Researcher: The target is a bacterial MaoC-like domain-containing protein.

Target sequence: MKKRVSELKPGDEFPALKKEPVTRVQIARYAGASGDFNPLHLDDAAGIALGTGGVIAHGMLIMGFAGQAVTSWIPKKALKKFGVRFVGMTRPGESITVEGKITEVKVQGEEYSITAKITAKGQNQNLKIKGSFAALLPPDYELILKD

Starting minibinder: GPDEASVVLPDPDDPNLFIPQPSDGGPLQALFLDPDDPDSPIGRPLPDVDPDDPDAVEKAREAVREYLQ

In silico complex, binder last:
Amino acid sequence: MKKRVSELKPGDEFPALKKEPVTRVQIARYAGASGDFNPLHLDDAAGIALGTGGVIAHGMLIMGFAGQAVTSWIPKKALKKFGVRFVGMTRPGESITVEGKITEVKVQGEEYSITAKITAKGQNQNLKIKGSFAALLPPDYELILKD
Amino acid sequence: GPDEASVVLPDPDDPNLFIPQPSDGGPLQALFLDPDDPDSPIGRPLPDVDPDDPDAVEKAREAVREYLQ
């Protein structure tokens, strides 16, 4: 549903971003794209030896999904703060859902400052990322929120 | 503590480019979200770029460009 920024309230939710299952090829592509070839991301035996139970995705790959979500919710130039903590491992086959919920809305001059929390979770609700963003937007700008 | 990454802004002209700084002292990262392939973001470390470098955004764009060639 559409809302003007001036109508936003704490507790309002953005539409969830649902990703297809993470694949080993996707992880390998990110290793190449990032230069992060830590064996934990490529070799099941390395993961088992270090207690992960197998290959895990890079945290920064999952931050990329969070960034995709944030820029689908607000214009990139409105983004003033965006940070995450990596709190869980993502394994091949997991489907990540990124959600955002407004936690604070303040008037700041002729604009509104909004703060939202972000989560990225697997299909079993296991948390992978906890984060937040802040944006500064005009009161009449329209956003799409979750119905 | 847990591993963290924060986005280092200035606001680049590219809506798909982020420049996170890991909280544990790792280098800045050029994180690019390809709108035609959003499942395969690009992360390029920027080990020689300080957060206050006036050219940080252009250096991040160049690192992504070099990878895409």

Modeller: All structures and binding effects discussed here are computed, not measured.

Researcher: The first mutant combines Glu4Gln and Tyr67Gln. What do the original residues touch?

Modeller: Binder Glu4 lies against target Arg85, and Tyr67, on the binder's helix, against target Gly32 and Ala33. The mutant ranks far lower, with no reliable placement on the target. Losing either the negative charge or the aromatic ring could be responsible.

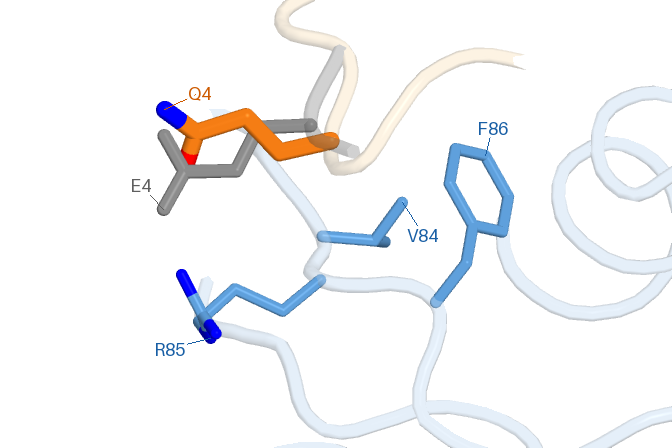
Glu4Gln near target Val84, Arg85 and Phe86, with the old side chain gray, the new one orange and target residues blue. Each close-up shows one of several predicted models, with close polar atoms joined by dashes; the text follows the consensus of the predictions, so the two can differ.

Researcher: What about Pro12Asp with Gly43Ala?

Modeller: Loop residue Pro12 has no lasting contact, while Gly43 hydrogen-bonds backbone to backbone with target Ser34. Predicted affinity rises, and this becomes the working design. Asp12 forms a salt bridge with target Lys76, and Ala43 keeps the backbone bond while meeting target Tyr30 and Ser34. Binder Asp13 and Pro15 also reach target Lys77 and Thr71, respectively. Either change could account for the gain.

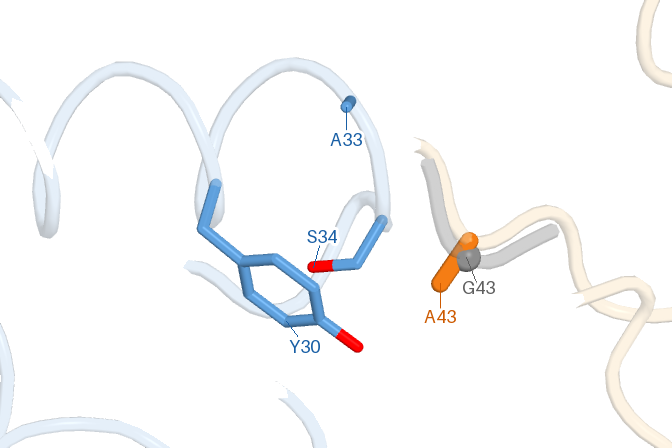
Gly43Ala with target Tyr30, Ala33 and Ser34.

Researcher: And Val7Trp, in the binder's first strand?

Modeller: Val7 rests on target Phe82 and pairs with its backbone. The modelled interaction gets much weaker. Tryptophan keeps that pairing and reaches target Met63 and Gly67, but binder Ile42 loses target Ala33. The bulky ring may disturb how the binder sits.

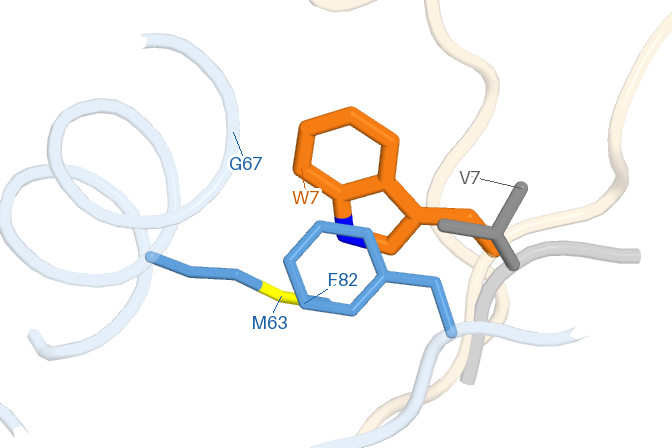
Val7Trp with target Met63, Gly67 and Phe82.

Researcher: What does Asp37Val do?

Modeller: Asp37, in a loop, forms a salt bridge with target Arg29. Predicted affinity falls sharply. Valine finds no stable partner, and binder Pro15 lets go of target Thr71. The lost charge pairing is the likely cause.

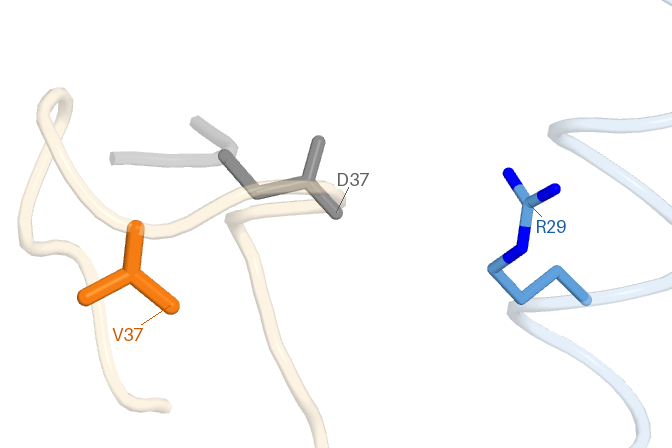
Asp37Val with target Arg29.

Researcher: Next is Asp13Asn with Tyr67Arg.

Modeller: Asp13 sits against target Lys77, and Tyr67 against target Ala33. This pair ranks far below the working design. Asn13 only grazes the lysine, and Arg67 has no settled contact. Both changes make the binder more positive, which may suit this lysine- and arginine-bearing surface poorly.

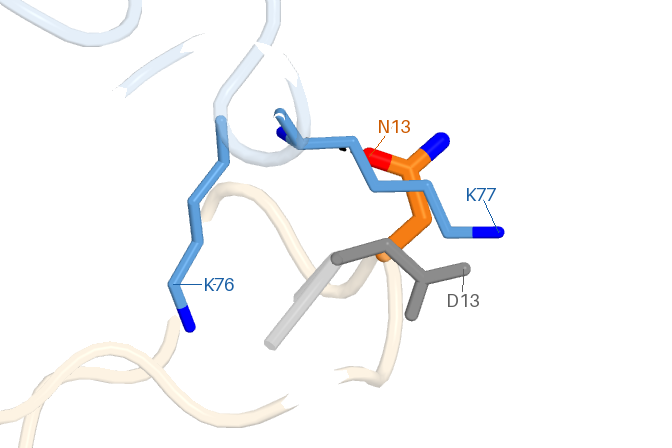
Asp13Asn with target Lys76 and Lys77.

Researcher: How does Pro15Leu fare?

Modeller: Pro15 touches target Thr71 and hydrogen-bonds to it through the backbone. The modelled interaction weakens greatly. Leucine just brushes target Lys76, and binder Asp12 loses its salt bridge to that lysine. Proline's rigidity probably holds this loop in position.

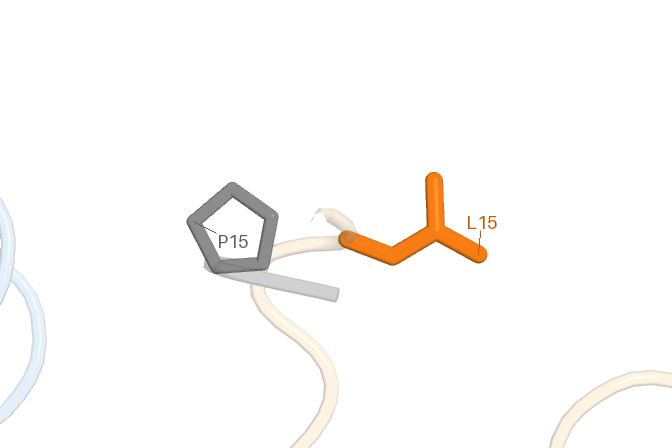
Pro15Leu, with the old binder overlaid on the new pose and no target residue near enough to draw.

Researcher: What happens with Ala5Val?

Modeller: Ala5 contacts target Met63 and Phe86 and pairs with the backbone of target Val84. Predicted affinity is essentially unchanged, so the working design keeps alanine. Valine makes the same contacts, though binder Pro20 loses target Met63. There seems to be room for a slightly larger group, but no reward.

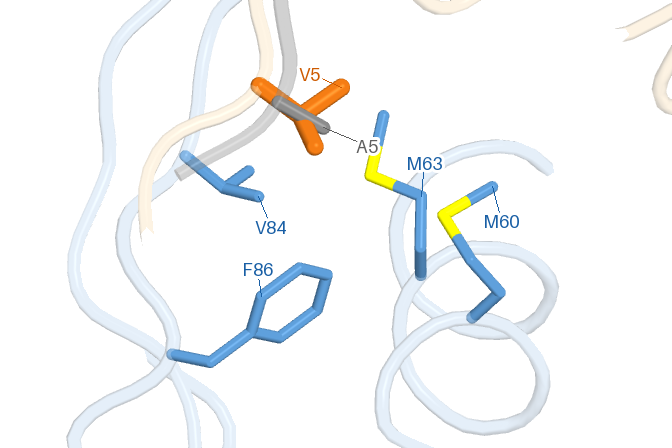
Ala5Val with target Met60, Met63, Val84 and Phe86.

Researcher: And Phe18Leu?

Modeller: Phe18 nestles among target Gly67, Thr71, Lys76 and Phe82. The mutant ranks far lower, and no dependable complex emerges. Leucine is hydrophobic too, but probably cannot cover this patch as a broad, flat ring does.

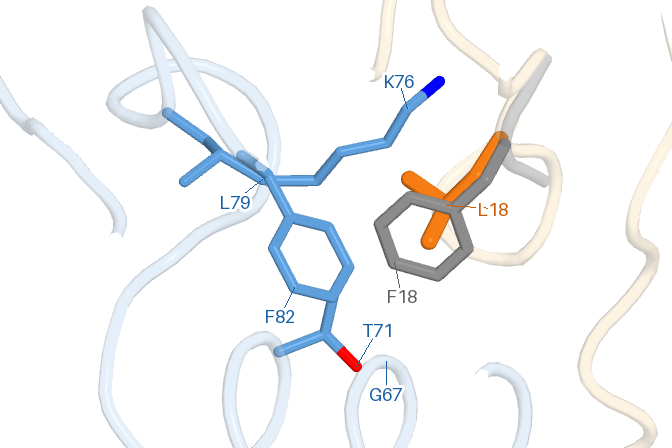
Phe18Leu with target Gly67, Thr71, Lys76, Leu79 and Phe82.

Researcher: What about Pro41Val?

Modeller: Pro41 lies in a loop against target Tyr30 and Leu61. The ranking holds about level, and proline stays. Valine retains both neighbours and adds target Gly64 and Phe65. Another compact nonpolar residue apparently serves equally well.

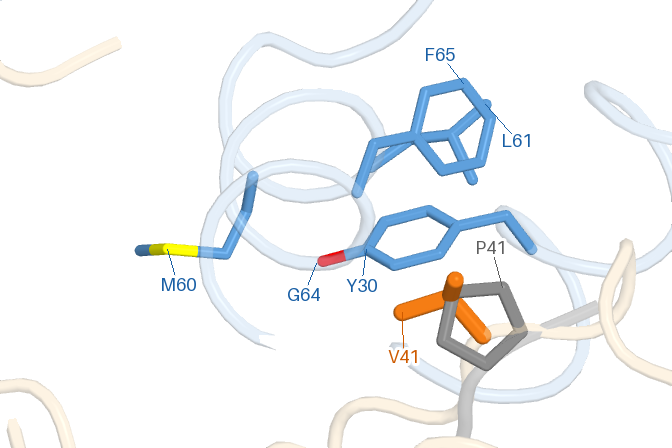
Pro41Val with target Tyr30, Met60, Leu61, Gly64 and Phe65.

Researcher: Does Pro2Leu alter anything?

Modeller: Pro2 only skims target Phe86. The modelled interaction stays much the same, and the change is not kept. Leucine makes fuller contact with that ring, but so near the chain's end it may be too mobile to contribute much.

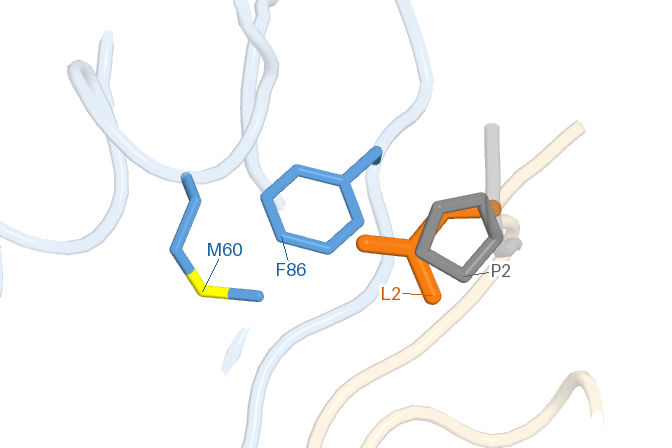
Pro2Leu with target Met60 and Phe86.

Researcher: Then comes Asp3Tyr with Tyr67Lys.

Modeller: Asp3 bonds backbone to backbone with target Phe86, while Tyr67 leans on target Ala33. Predicted affinity falls. Tyr3 preserves the backbone bond, but Lys67 has no regular partner, and binder Arg44 loses its hydrogen bond to target Ala33. A looser hold there may matter, as may removing the acid.

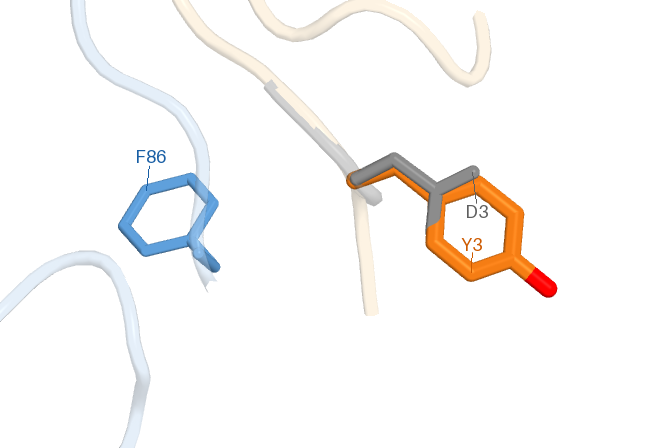
Asp3Tyr with target Phe86.

Researcher: What does Ser6Thr do?

Modeller: Ser6, in the first strand, lightly brushes target Phe82 and Gly83. This mutant ranks higher and becomes the working design. Threonine touches them just as lightly, and binder Asp13 loses target Lys77, so contacts do not explain the gain. Threonine's preference for strands may steady the backbone pairing on either side.

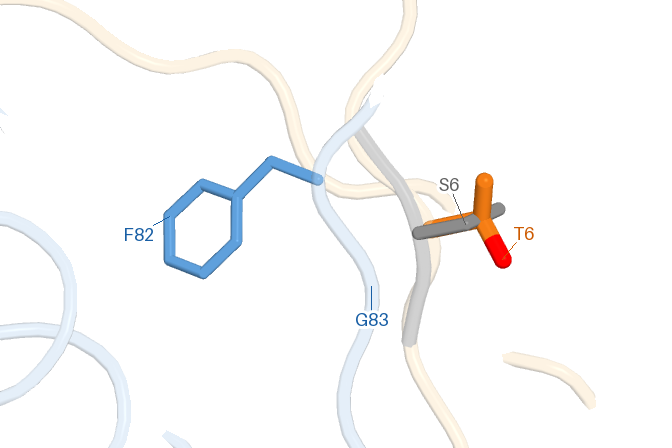
Ser6Thr with target Phe82 and Gly83.

Researcher: And Ile42Met?

Modeller: Ile42 sits in a strand against target Ala33. Predicted affinity drops steeply. Methionine additionally reaches target Arg29, but binder Pro10 and Asp11 lose their contacts around target Leu79 and Lys80. Replacing a branched side chain with a long, flexible one may shift the whole binder.

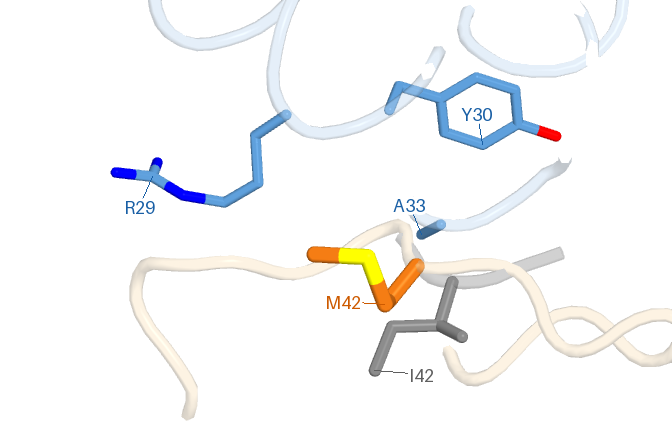
Ile42Met with target Arg29, Tyr30 and Ala33.

Researcher: How about Pro41Tyr with Arg44Leu?

Modeller: Pro41 touches target Leu61, and Arg44 hydrogen-bonds to the backbone of target Ala33. The mutant ranks far lower, without a credible bound arrangement. Tyrosine may be too large where valine fits, and leucine's side chain cannot hydrogen-bond. The two effects cannot be separated.

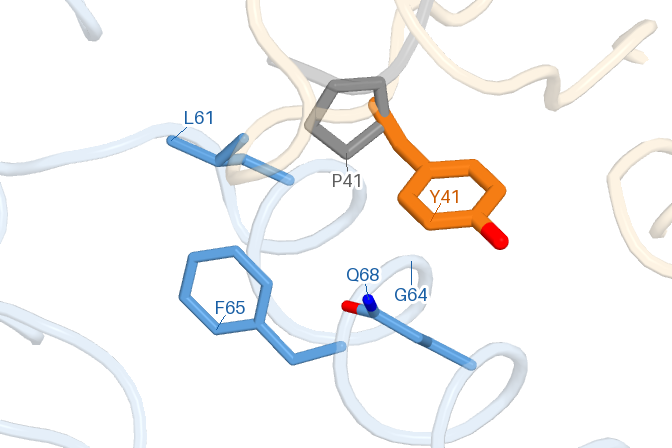
Pro41Tyr with target Leu61, Gly64, Phe65 and Gln68.

Researcher: What about Leu31Phe with Leu33Glu?

Modeller: Leu31 meets target Met63, and Leu33 lies along the same helix at Gly64, Gly67 and Gln68. The modelled interaction becomes far weaker. Phe31 spreads over target Met60, Met63 and Gly64, while Glu33 makes no persistent contact. The salt bridges of binder Asp11 and Asp37 also disappear. A charge probably suits this flat, glycine-rich face badly, though the ring could also crowd it.

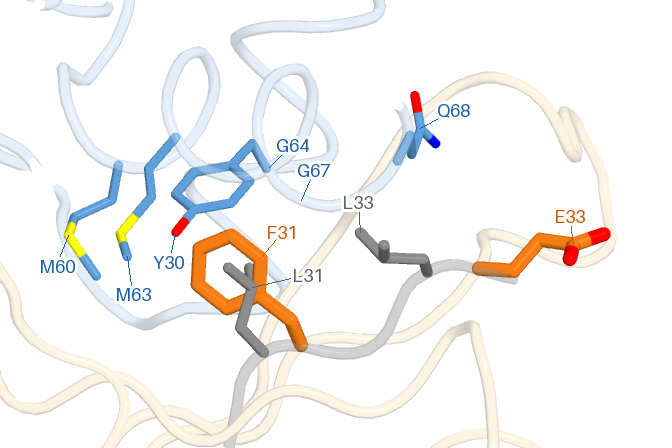
Leu31Phe and Leu33Glu with target Tyr30, Met60, Met63, Gly64, Gly67 and Gln68.

Researcher: And Pro20Val with Tyr67Phe?

Modeller: Pro20 contacts target Met60 and Met63, and Tyr67 contacts target Ala33. The pair ranks lower. Val20 keeps only Met60, binder Ala5 also loses Met63, and Phe67 drifts out of contact. Poorer coverage of that methionine or the missing tyrosine hydroxyl could be the reason.

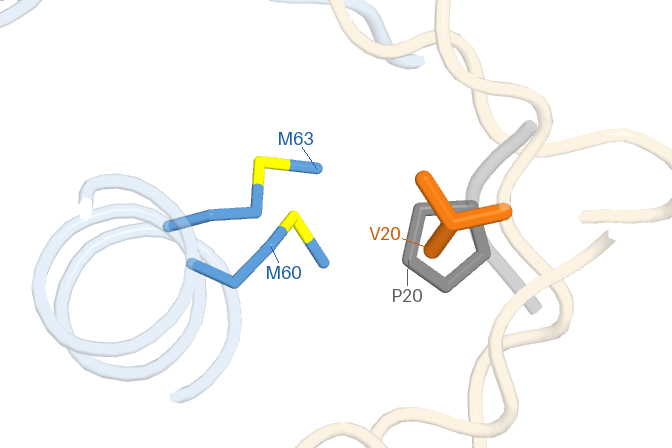
Pro20Val with target Met60 and Met63.

Researcher: What does Asp36Leu do?

Modeller: Asp36 sits in a loop with no consistent target contact. Predicted affinity rises, and the change joins the working design. Leucine has no such contact either, but binder Gln29, Leu31 and Arg44 now rest against target Met60, Gly64 and Ala33, respectively. The benefit seems indirect, perhaps from a better-settled loop.

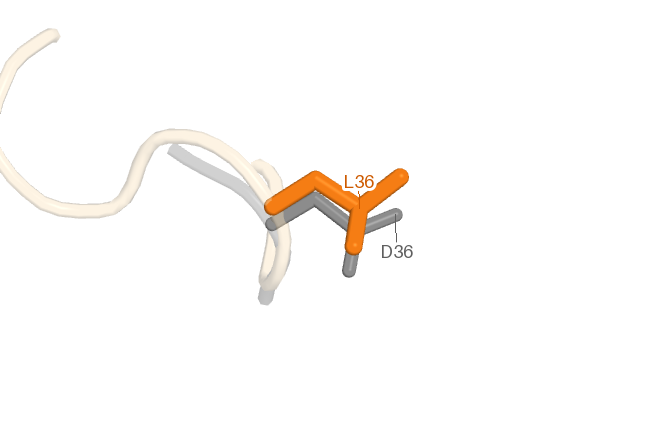
Asp36Leu, with no target residue near enough to draw.

Researcher: Which design is best overall?

Modeller: The one carrying Ser6Thr, Pro12Asp, Asp36Leu and Gly43Ala. It ranks far above the start, with a confidently predicted interface.

Final sequence: GPDEATVVLPDDDDPNLFIPQPSDGGPLQALFLDPLDPDSPIARPLPDVDPDDPDAVEKAREAVREYLQ

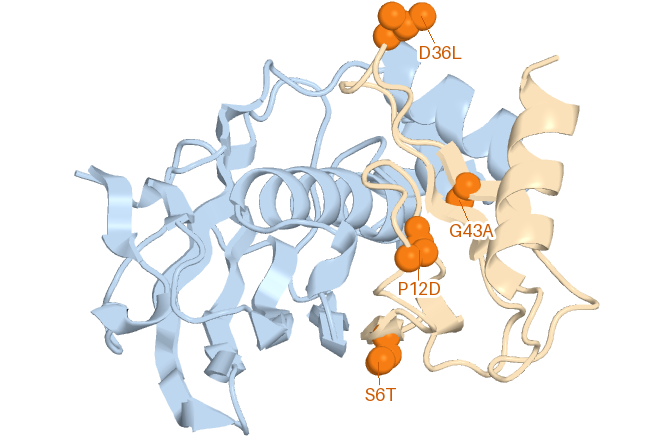
The final complex, with the target pale blue, the binder pale orange and side chains that differ from the start as orange spheres.

Researcher: So what does this target want from a binder?

Modeller: The predictions favor a binder strand that pairs with the backbone of target Phe82, Val84 and Phe86, with modest side chains at binder positions 5 and 7 and threonine between them. They favor an aromatic ring at binder position 18, and compact nonpolar residues at 20, 31, 33 and 41 along the target helix from Met60 to Gln68. Near target Ala33 and Ser34, they favor binder Ile42, Ala43, Arg44 and Tyr67, although the last three are never changed alone.

Around this core, binder acids meet the target's positive charges: Glu4 with Arg85, Asp11 with Lys80, Asp12 with Lys76, Asp37 with Arg29 and Asp39 with Lys19. Binder Pro15 appears to hold its loop against target Thr71.

The predictions argue against removing binder Asp37, Pro15 or Phe18, putting tryptophan at position 7 or methionine at 42 and, less certainly, placing a charge at 33. Extra contacts alone do not ensure higher predicted affinity, while residues with little or no target contact can still raise it.